A leucine on a loop of an Actinomycetota polyketide cyclase is the landmark of this binding site, with side chains from all three CDRs of a designed nanobody gathered around it. Every structure and binding effect described here comes from computation, not experiment.

The target: MGTVRRFGFIECDADTVWAFVGAPERLHEWFPITSCRVEGNKRWIVLAAGITFEEDIVTLDHDLRRFQYKIVNNPLITFHLGTVDVIPDGPNRCLLMYSTDMEPEVLALPIGGAAGVGIAKVKEMFDRK

The starting nanobody: EVQLLESGGGEVQPGGSLRLSCAASGFSVGDYIMSWYRQAPGKQREWVSIIYLDGSTRYAESVKGRFTISRDNAKNTLYLQMSSLRAEDTAVYYCARLDLYLDRGGLALPIYWGQGTLVTVKP

Predicted complex (target, then binder):
């Protein structure tokens, strides 16, 4: 079991940040993939090499500001749980956390790197001034 | 340079057996996730079997119990033992190395393909 976590403080209120990262169909605007689409509780993401991952949306909780998803129907990946949390830190700042639990564990590293890139992008987009 | 060279294809009667081989160069088969795919005429390439770094394996439902993937690290060769062959198994079979990575272009899963070897199961 591989586990990785990335996080960053965003100089923006939690609700504004959550409105963006908590919209599963907008993942490609901040996570380094080509595109994605959502239908019901399913998401399909297209990687830079044109491969599509199929995902189940497991948790989308607007009160907790938590989004969780699983890659499914994939011969490469036997277990996966991705978790995105936005946690308020006063009225004008929040903590964005993005973690991945995964088998085979060697695959967690590139996904963790991608989460770090995504958090940096959210910070760029939303940090005050 | 990464190279994959399949062999062992041919014609076989229904119920017959074949063993496909994939000689790899430029990397060690034991260090990567390796897979077999196939492509029937007029169809999209489809996944057949996979072997992980720890030696565990998975199979497409259509081939479970009939096909066995294995590797020989000393010969740097991936194998697919096929038995109880059916007409629907007729396809070009491809060896593949799967490589998930992140670079400046984003998160990518390139697949390195061999040239393929044709398996024909006679009606």

Numbering runs sequentially along each chain and follows no antibody scheme. That leucine is the target's Leu76, initially surrounded by binder Ile33, Ile50, Tyr52, Leu98 and Leu109. The binder's CDR2 hydrogen-bonds to the backbone of the same loop, while CDR3 reaches across to a helical stretch carrying target Pro110, Ile111 and Ala114. Each mutant is built on and compared with the current lead, the best design so far.

## Leu102 to isoleucine

Does L102I push the binder's predicted affinity up or down?

Prediction: Neither direction, it seems. In CDR3, binder Leu102 lies against Gly113 and Ala114 of the target helix. Isoleucine keeps both and also reaches target Pro32 and Pro110, but the wider contact brings no clear benefit. The starting design remains the current lead.

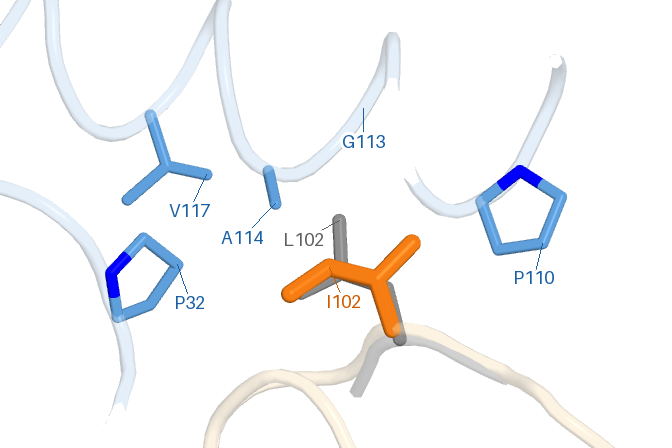
L102I beside target Pro32, Pro110, Gly113 and Ala114, with the old side chain gray, the new one orange and target residues blue. Each close-up shows one of several predicted models, with close polar atoms joined by dashes; the discussion ignores those that don't recur across predictions.

## Leu98 to histidine

If we introduce L98H, does modelled binding go down?

Prediction: No, it goes up. Both side chains rest against target Leu76 from CDR3. With histidine, binder Tyr52 gains a hydrogen bond to the Leu76 backbone, while binder Leu107 loses touch with target Leu47. The flat, more polar ring may let its neighbors settle better around the target loop. L98H is carried forward.

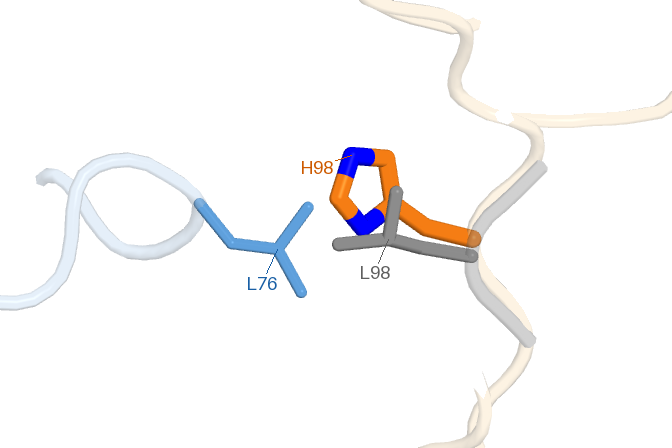
L98H next to target Leu76.

## Pro110 to glutamate

Does P110E give the binder better computed affinity than the current lead has?

Prediction: Yes, better affinity. The binder's Pro110, in CDR3, has no lasting contact with the target, and glutamate only grazes target Ala49. Elsewhere, binder Leu107 picks up target Phe31, and binder Leu53 eases away from target Val106. Direct contact explains little here, though removing proline's ring may let CDR3 relax. P110E joins L98H in the current lead.

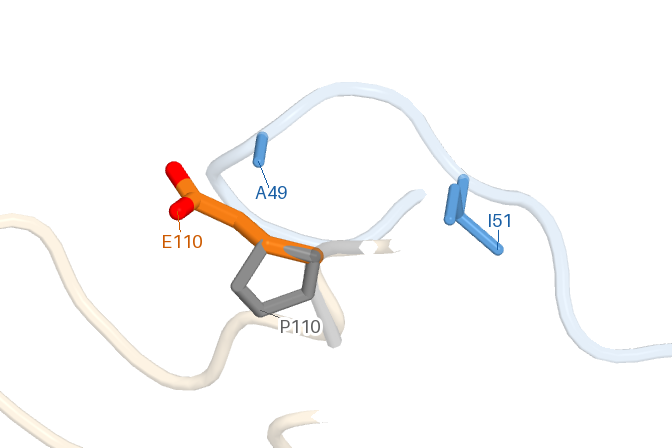
P110E with target Ala49 and Ile51.

## Gly106 to valine

Which way would you expect G106V to move affinity?

Prediction: Down. Binder Gly106 in CDR3 brushes target Pro32 and Ala48, and valine makes firmer contact with Ala48. However, the next binder residue, Leu107, forms backbone hydrogen bonds with those same target residues. Glycine may permit a loop shape here that a branched side chain strains, and it stays.

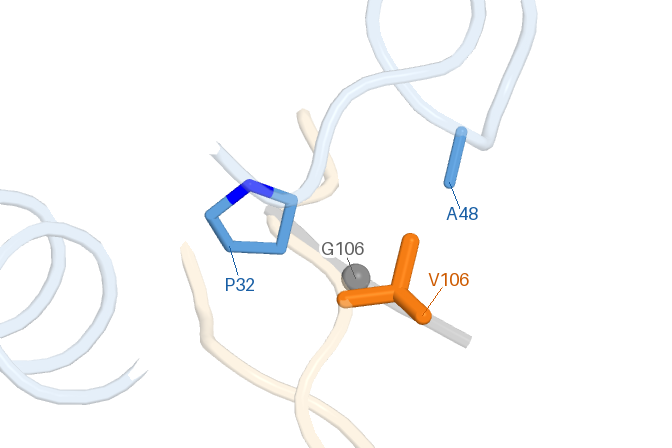
G106V near target Pro32 and Ala48.

## Leu109 to isoleucine

So if we make L109I, does predicted binding fall?

Prediction: Yes, it drops sharply. The binder's Leu109, in CDR3, touches Ile51 and Phe53 on a target strand, as well as Leu76. Isoleucine trades Leu76 for target Leu47, and binder Ile111 loses its contact with target Ile51. The two side chains are equally large and similarly oily, so the likely problem is shape: isoleucine branches right beside the backbone.

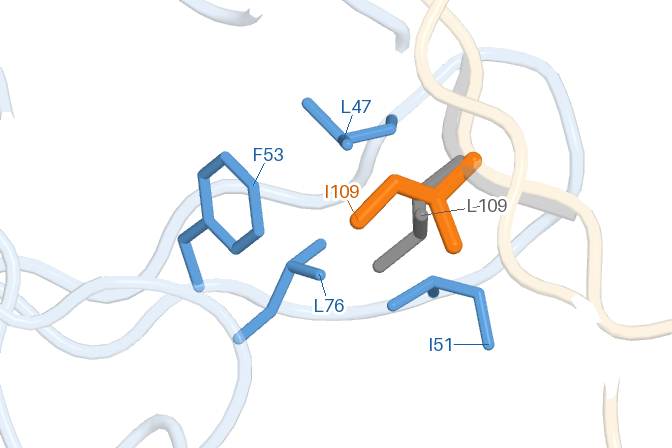
L109I among target Leu47, Ile51, Phe53 and Leu76.

## Leu100 to phenylalanine

Does L100F improve on the current lead's modelled affinity?

Prediction: No, affinity is about equal. Binder Leu100 in CDR3 sits against the target's helical Leu107, Pro110 and Ile111. Phenylalanine preserves these contacts and extends to target Phe53. This nonpolar patch seems to have room for a ring without rewarding it, so the lead keeps leucine.

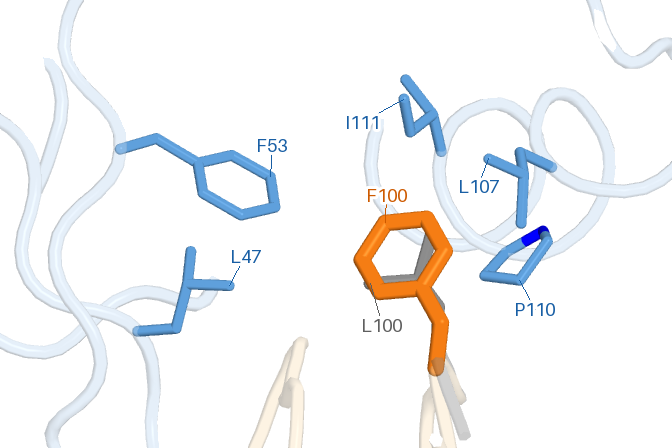
L100F with target Phe53, Leu107, Pro110 and Ile111.

## Leu109 to tyrosine

What is your guess for L109Y: does computed affinity rise or fall?

Prediction: Apparently neither. Tyrosine meets target Ile51, Phe53 and Leu76, just as leucine does. Unlike isoleucine, both branch farther from the backbone, which supports the idea that shape matters more than size at this position. The current lead is unchanged.

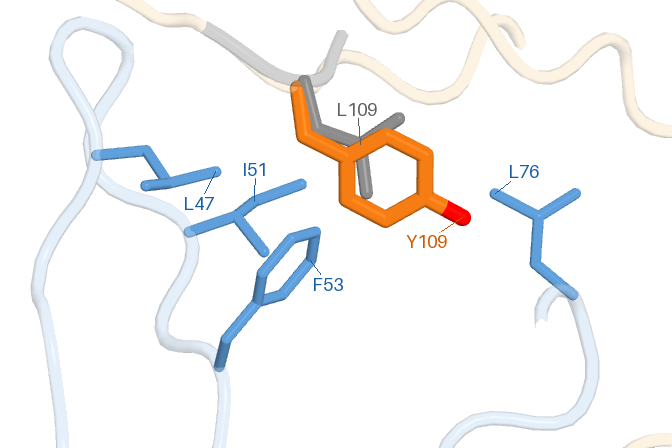
L109Y among target Leu47, Ile51, Phe53 and Leu76.

## Gly105 to serine

If G105S goes in, does predicted binding weaken?

Prediction: No, it holds steady. Binder Gly105 in CDR3 makes only glancing contact with target Ala48, and serine does the same. A small polar group seems to have little to gain or lose at this edge of the interface. The mutation is not kept.

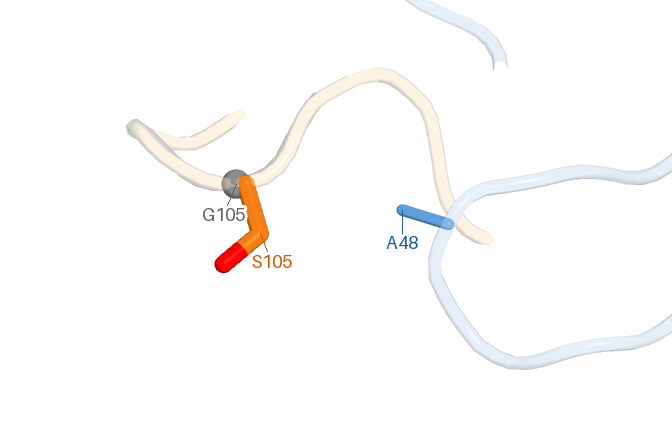
G105S beside target Ala48.

## Leu107 to alanine

Is L107A expected to bind more tightly than the current lead?

Prediction: No, far more weakly. The binder's Leu107 nestles against target Phe31, Pro110 and Ala114, while its backbone hydrogen-bonds to the backbones of target Pro32 and Ala48. With alanine, the binder cannot be placed reliably on the target, so its contacts are unknown. The leucine probably anchors CDR3 in a way that a methyl group cannot.

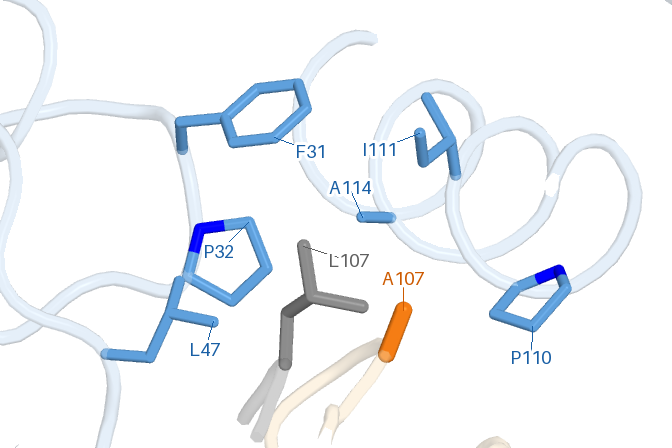
The L107A site with target Phe31, Pro32, Pro110 and Ala114.

## Leu107 to tyrosine

Does L107Y send modelled affinity up or down?

Prediction: Down. Tyrosine retains leucine's contacts and backbone hydrogen bonds, and also presses against target Pro32, Ile33, Leu47, Phe53 and Ile111. Meanwhile, binder Leu100 loses target Pro110 and Ile111, and binder Tyr52 loses its hydrogen bond to target Leu76. The ring may be too bulky, or its hydroxyl too polar, for this spot. Leucine stays.

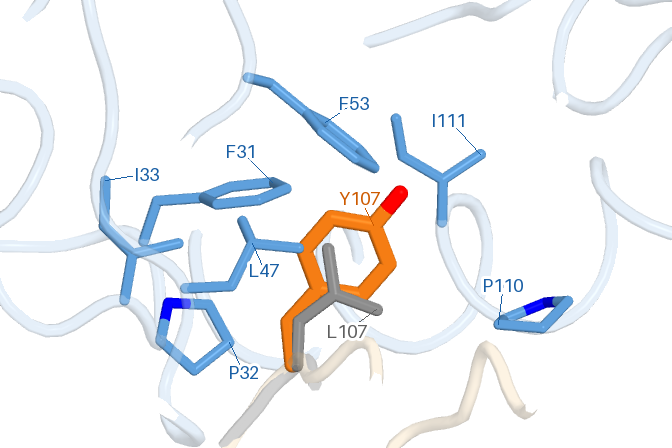
L107Y amid target Phe31, Pro32, Ile33, Leu47, Phe53, Pro110 and Ile111.

## Ile33 to tyrosine

Suppose we introduce I33Y: does computed binding go down?

Prediction: Yes, it drops. Binder Ile33 in CDR1 contacts target Leu76 and Leu107. Tyrosine adds target Pro104 and Val106, and binder Arg58 gains a hydrogen bond to the backbone of target Asn74, but binder Leu109 comes away from Leu76. Perhaps the larger ring disturbs the fit around that leucine by more than the new contacts repay.

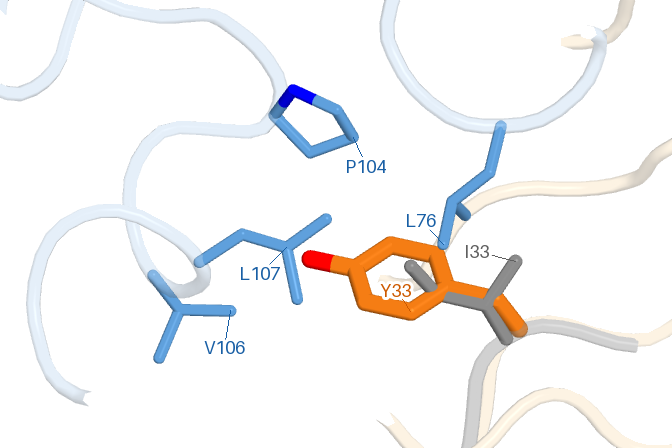
I33Y with target Leu76, Pro104, Val106 and Leu107.

## Leu53 to proline

Does L53P give better predicted affinity than the current lead has?

Prediction: Yes, affinity improves. Binder Leu53 in CDR2 only skims target Val106, whereas proline sits firmly against it. Other binder residues close in too: Ile33 on target Val106, Ile50 on target Pro75 and Tyr52 on target Leu76. The compact, rigid ring plausibly holds CDR2 in a shape that fits more closely. The current lead is now L53P+L98H+P110E.

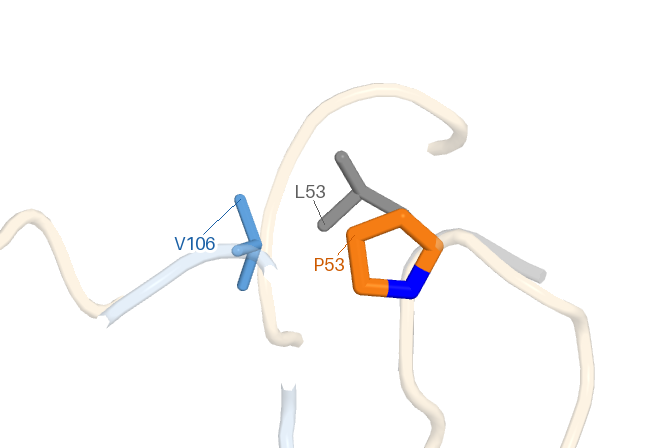
L53P next to target Val106.

## Leu107 to tyrosine, with Pro53

With binder Pro53 in place, does L107Y push expected affinity up or down?

Prediction: Down, by a large margin. Tyrosine again keeps the backbone hydrogen bonds and reaches beyond leucine's partners to target residues including Ile33, Leu47 and Phe53. This time nothing is lost elsewhere, so the contacts do not explain the steeper fall. A penalty in both backgrounds suggests that the tyrosine itself fits poorly.

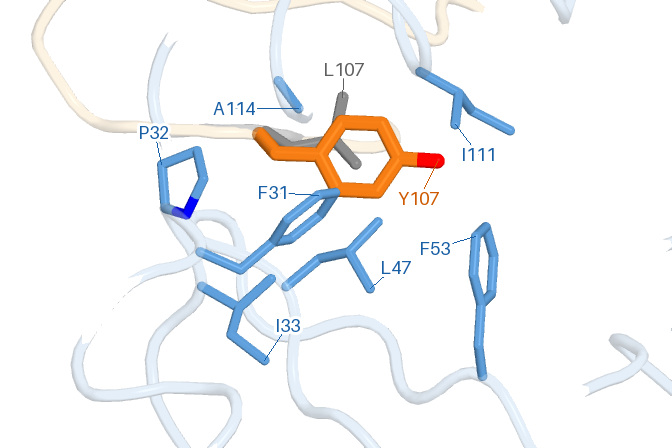
L107Y amid target Phe31, Pro32, Ile33, Leu47, Phe53, Ile111 and Ala114.

## Arg58 to phenylalanine

If we make R58F, does modelled binding decline?

Prediction: Yes, it drops steeply. Binder Arg58 in CDR2 donates a hydrogen bond to the backbone of target Pro75 and leans on target Thr78. Phenylalanine keeps the Thr78 contact, but its ring cannot supply that bond, which is probably much of the cost. Binder Ile50 also loses target Pro75, and binder Leu107 loses target Phe31.

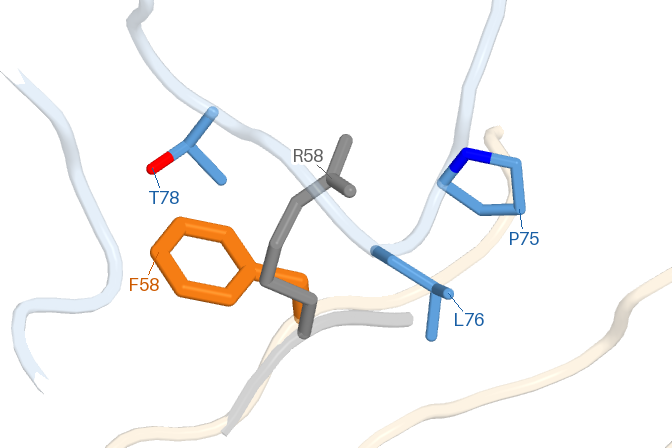
R58F near target Pro75, Leu76 and Thr78.

## Pro53 to tyrosine

Does P53Y beat the current lead on computed affinity?

Prediction: No, affinity is much poorer. Tyrosine still touches target Val106, but the neighboring contacts that came with proline disappear. Binder Ile50 leaves target Pro75, binder Tyr52 no longer rests against target Leu76, and binder Ile33 shifts from Val106 to Leu76. Proline's value therefore seems to lie in how it shapes CDR2, and it is retained.

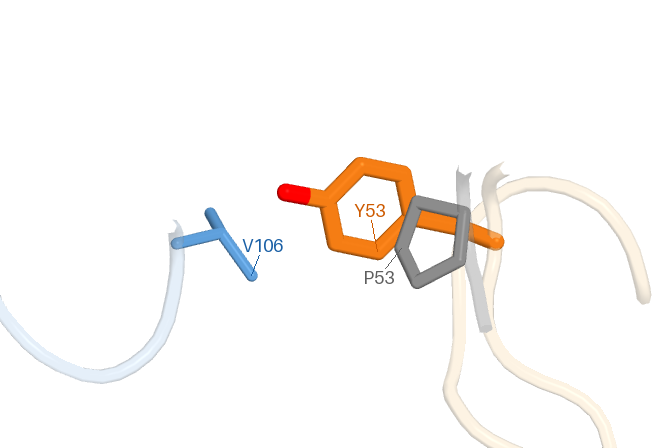
P53Y next to target Val106.

## Arg58 to glutamine

Would you say R58Q raises or lowers predicted affinity?

Prediction: It lowers it. Glutamine preserves the hydrogen bond to the backbone of target Pro75 but gives up target Thr78, and binder Ile111 loses target Ile51. The penalty is milder than with phenylalanine, suggesting that the hydrogen bond matters most and that arginine's long reach to Thr78 also helps.

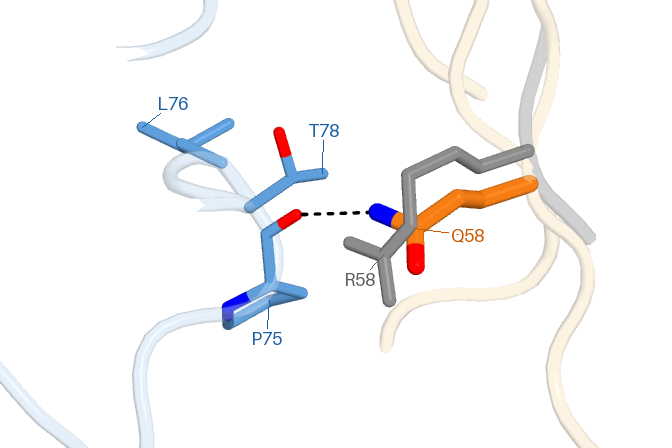
R58Q near target Pro75, Leu76 and Thr78.

## What this target wants

The best design of the series is L53P+L98H+P110E. It has a confidently modelled interface and is predicted to bind far better than the starting nanobody.

Its sequence: EVQLLESGGGEVQPGGSLRLSCAASGFSVGDYIMSWYRQAPGKQREWVSIIYPDGSTRYAESVKGRFTISRDNAKNTLYLQMSSLRAEDTAVYYCARHDLYLDRGGLALEIYWGQGTLVTVKP

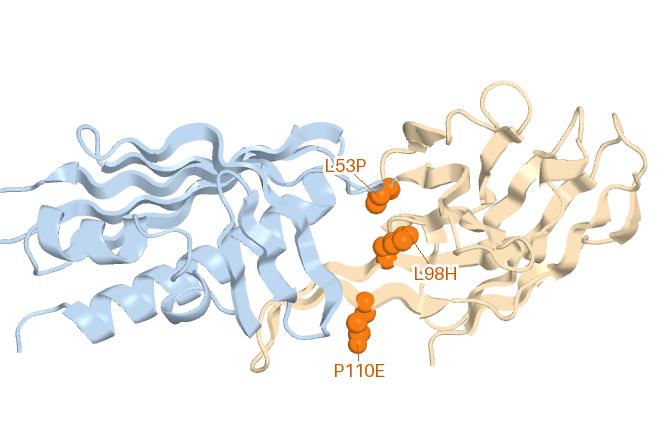
The final complex, with the target pale blue, the binder pale orange and the side chains changed by L53P+L98H+P110E as orange spheres.

The predictions favor a binder that surrounds the target's Pro75 and Leu76 with close-fitting side chains while hydrogen-bonding to their backbone. Binder Trp47, Ile50, Tyr52 and His98 provide the enclosure, and Tyr52 and Arg58 provide the bonds. Histidine is preferred to leucine at binder position 98, and a long hydrogen-bond donor does best at 58. Facing target Val106, the favored binder residues are compact: isoleucine at 33 and proline at 53.

Across the target's nonpolar helix and strand surfaces, the predictions favor hydrophobic CDR3 side chains of suitable shape. Binder position 107 appears especially demanding, with leucine ahead of both a smaller and a larger replacement. Binder positions 100 and 109 accept leucine or an aromatic ring, and 102 takes leucine or isoleucine. Along the same loop, serine is tolerated at 105, glycine is preferred to valine at 106, and glutamate is preferred to proline at 110.

On the binder, the predictions argue against alanine at 107, tyrosine at 33, 53 or 107, branching beside the backbone at 106 or 109, and losing the hydrogen bond at 58. Touching more of this target often leaves predicted affinity unchanged or lower, so judge a side chain by how well it and its neighbors fit together.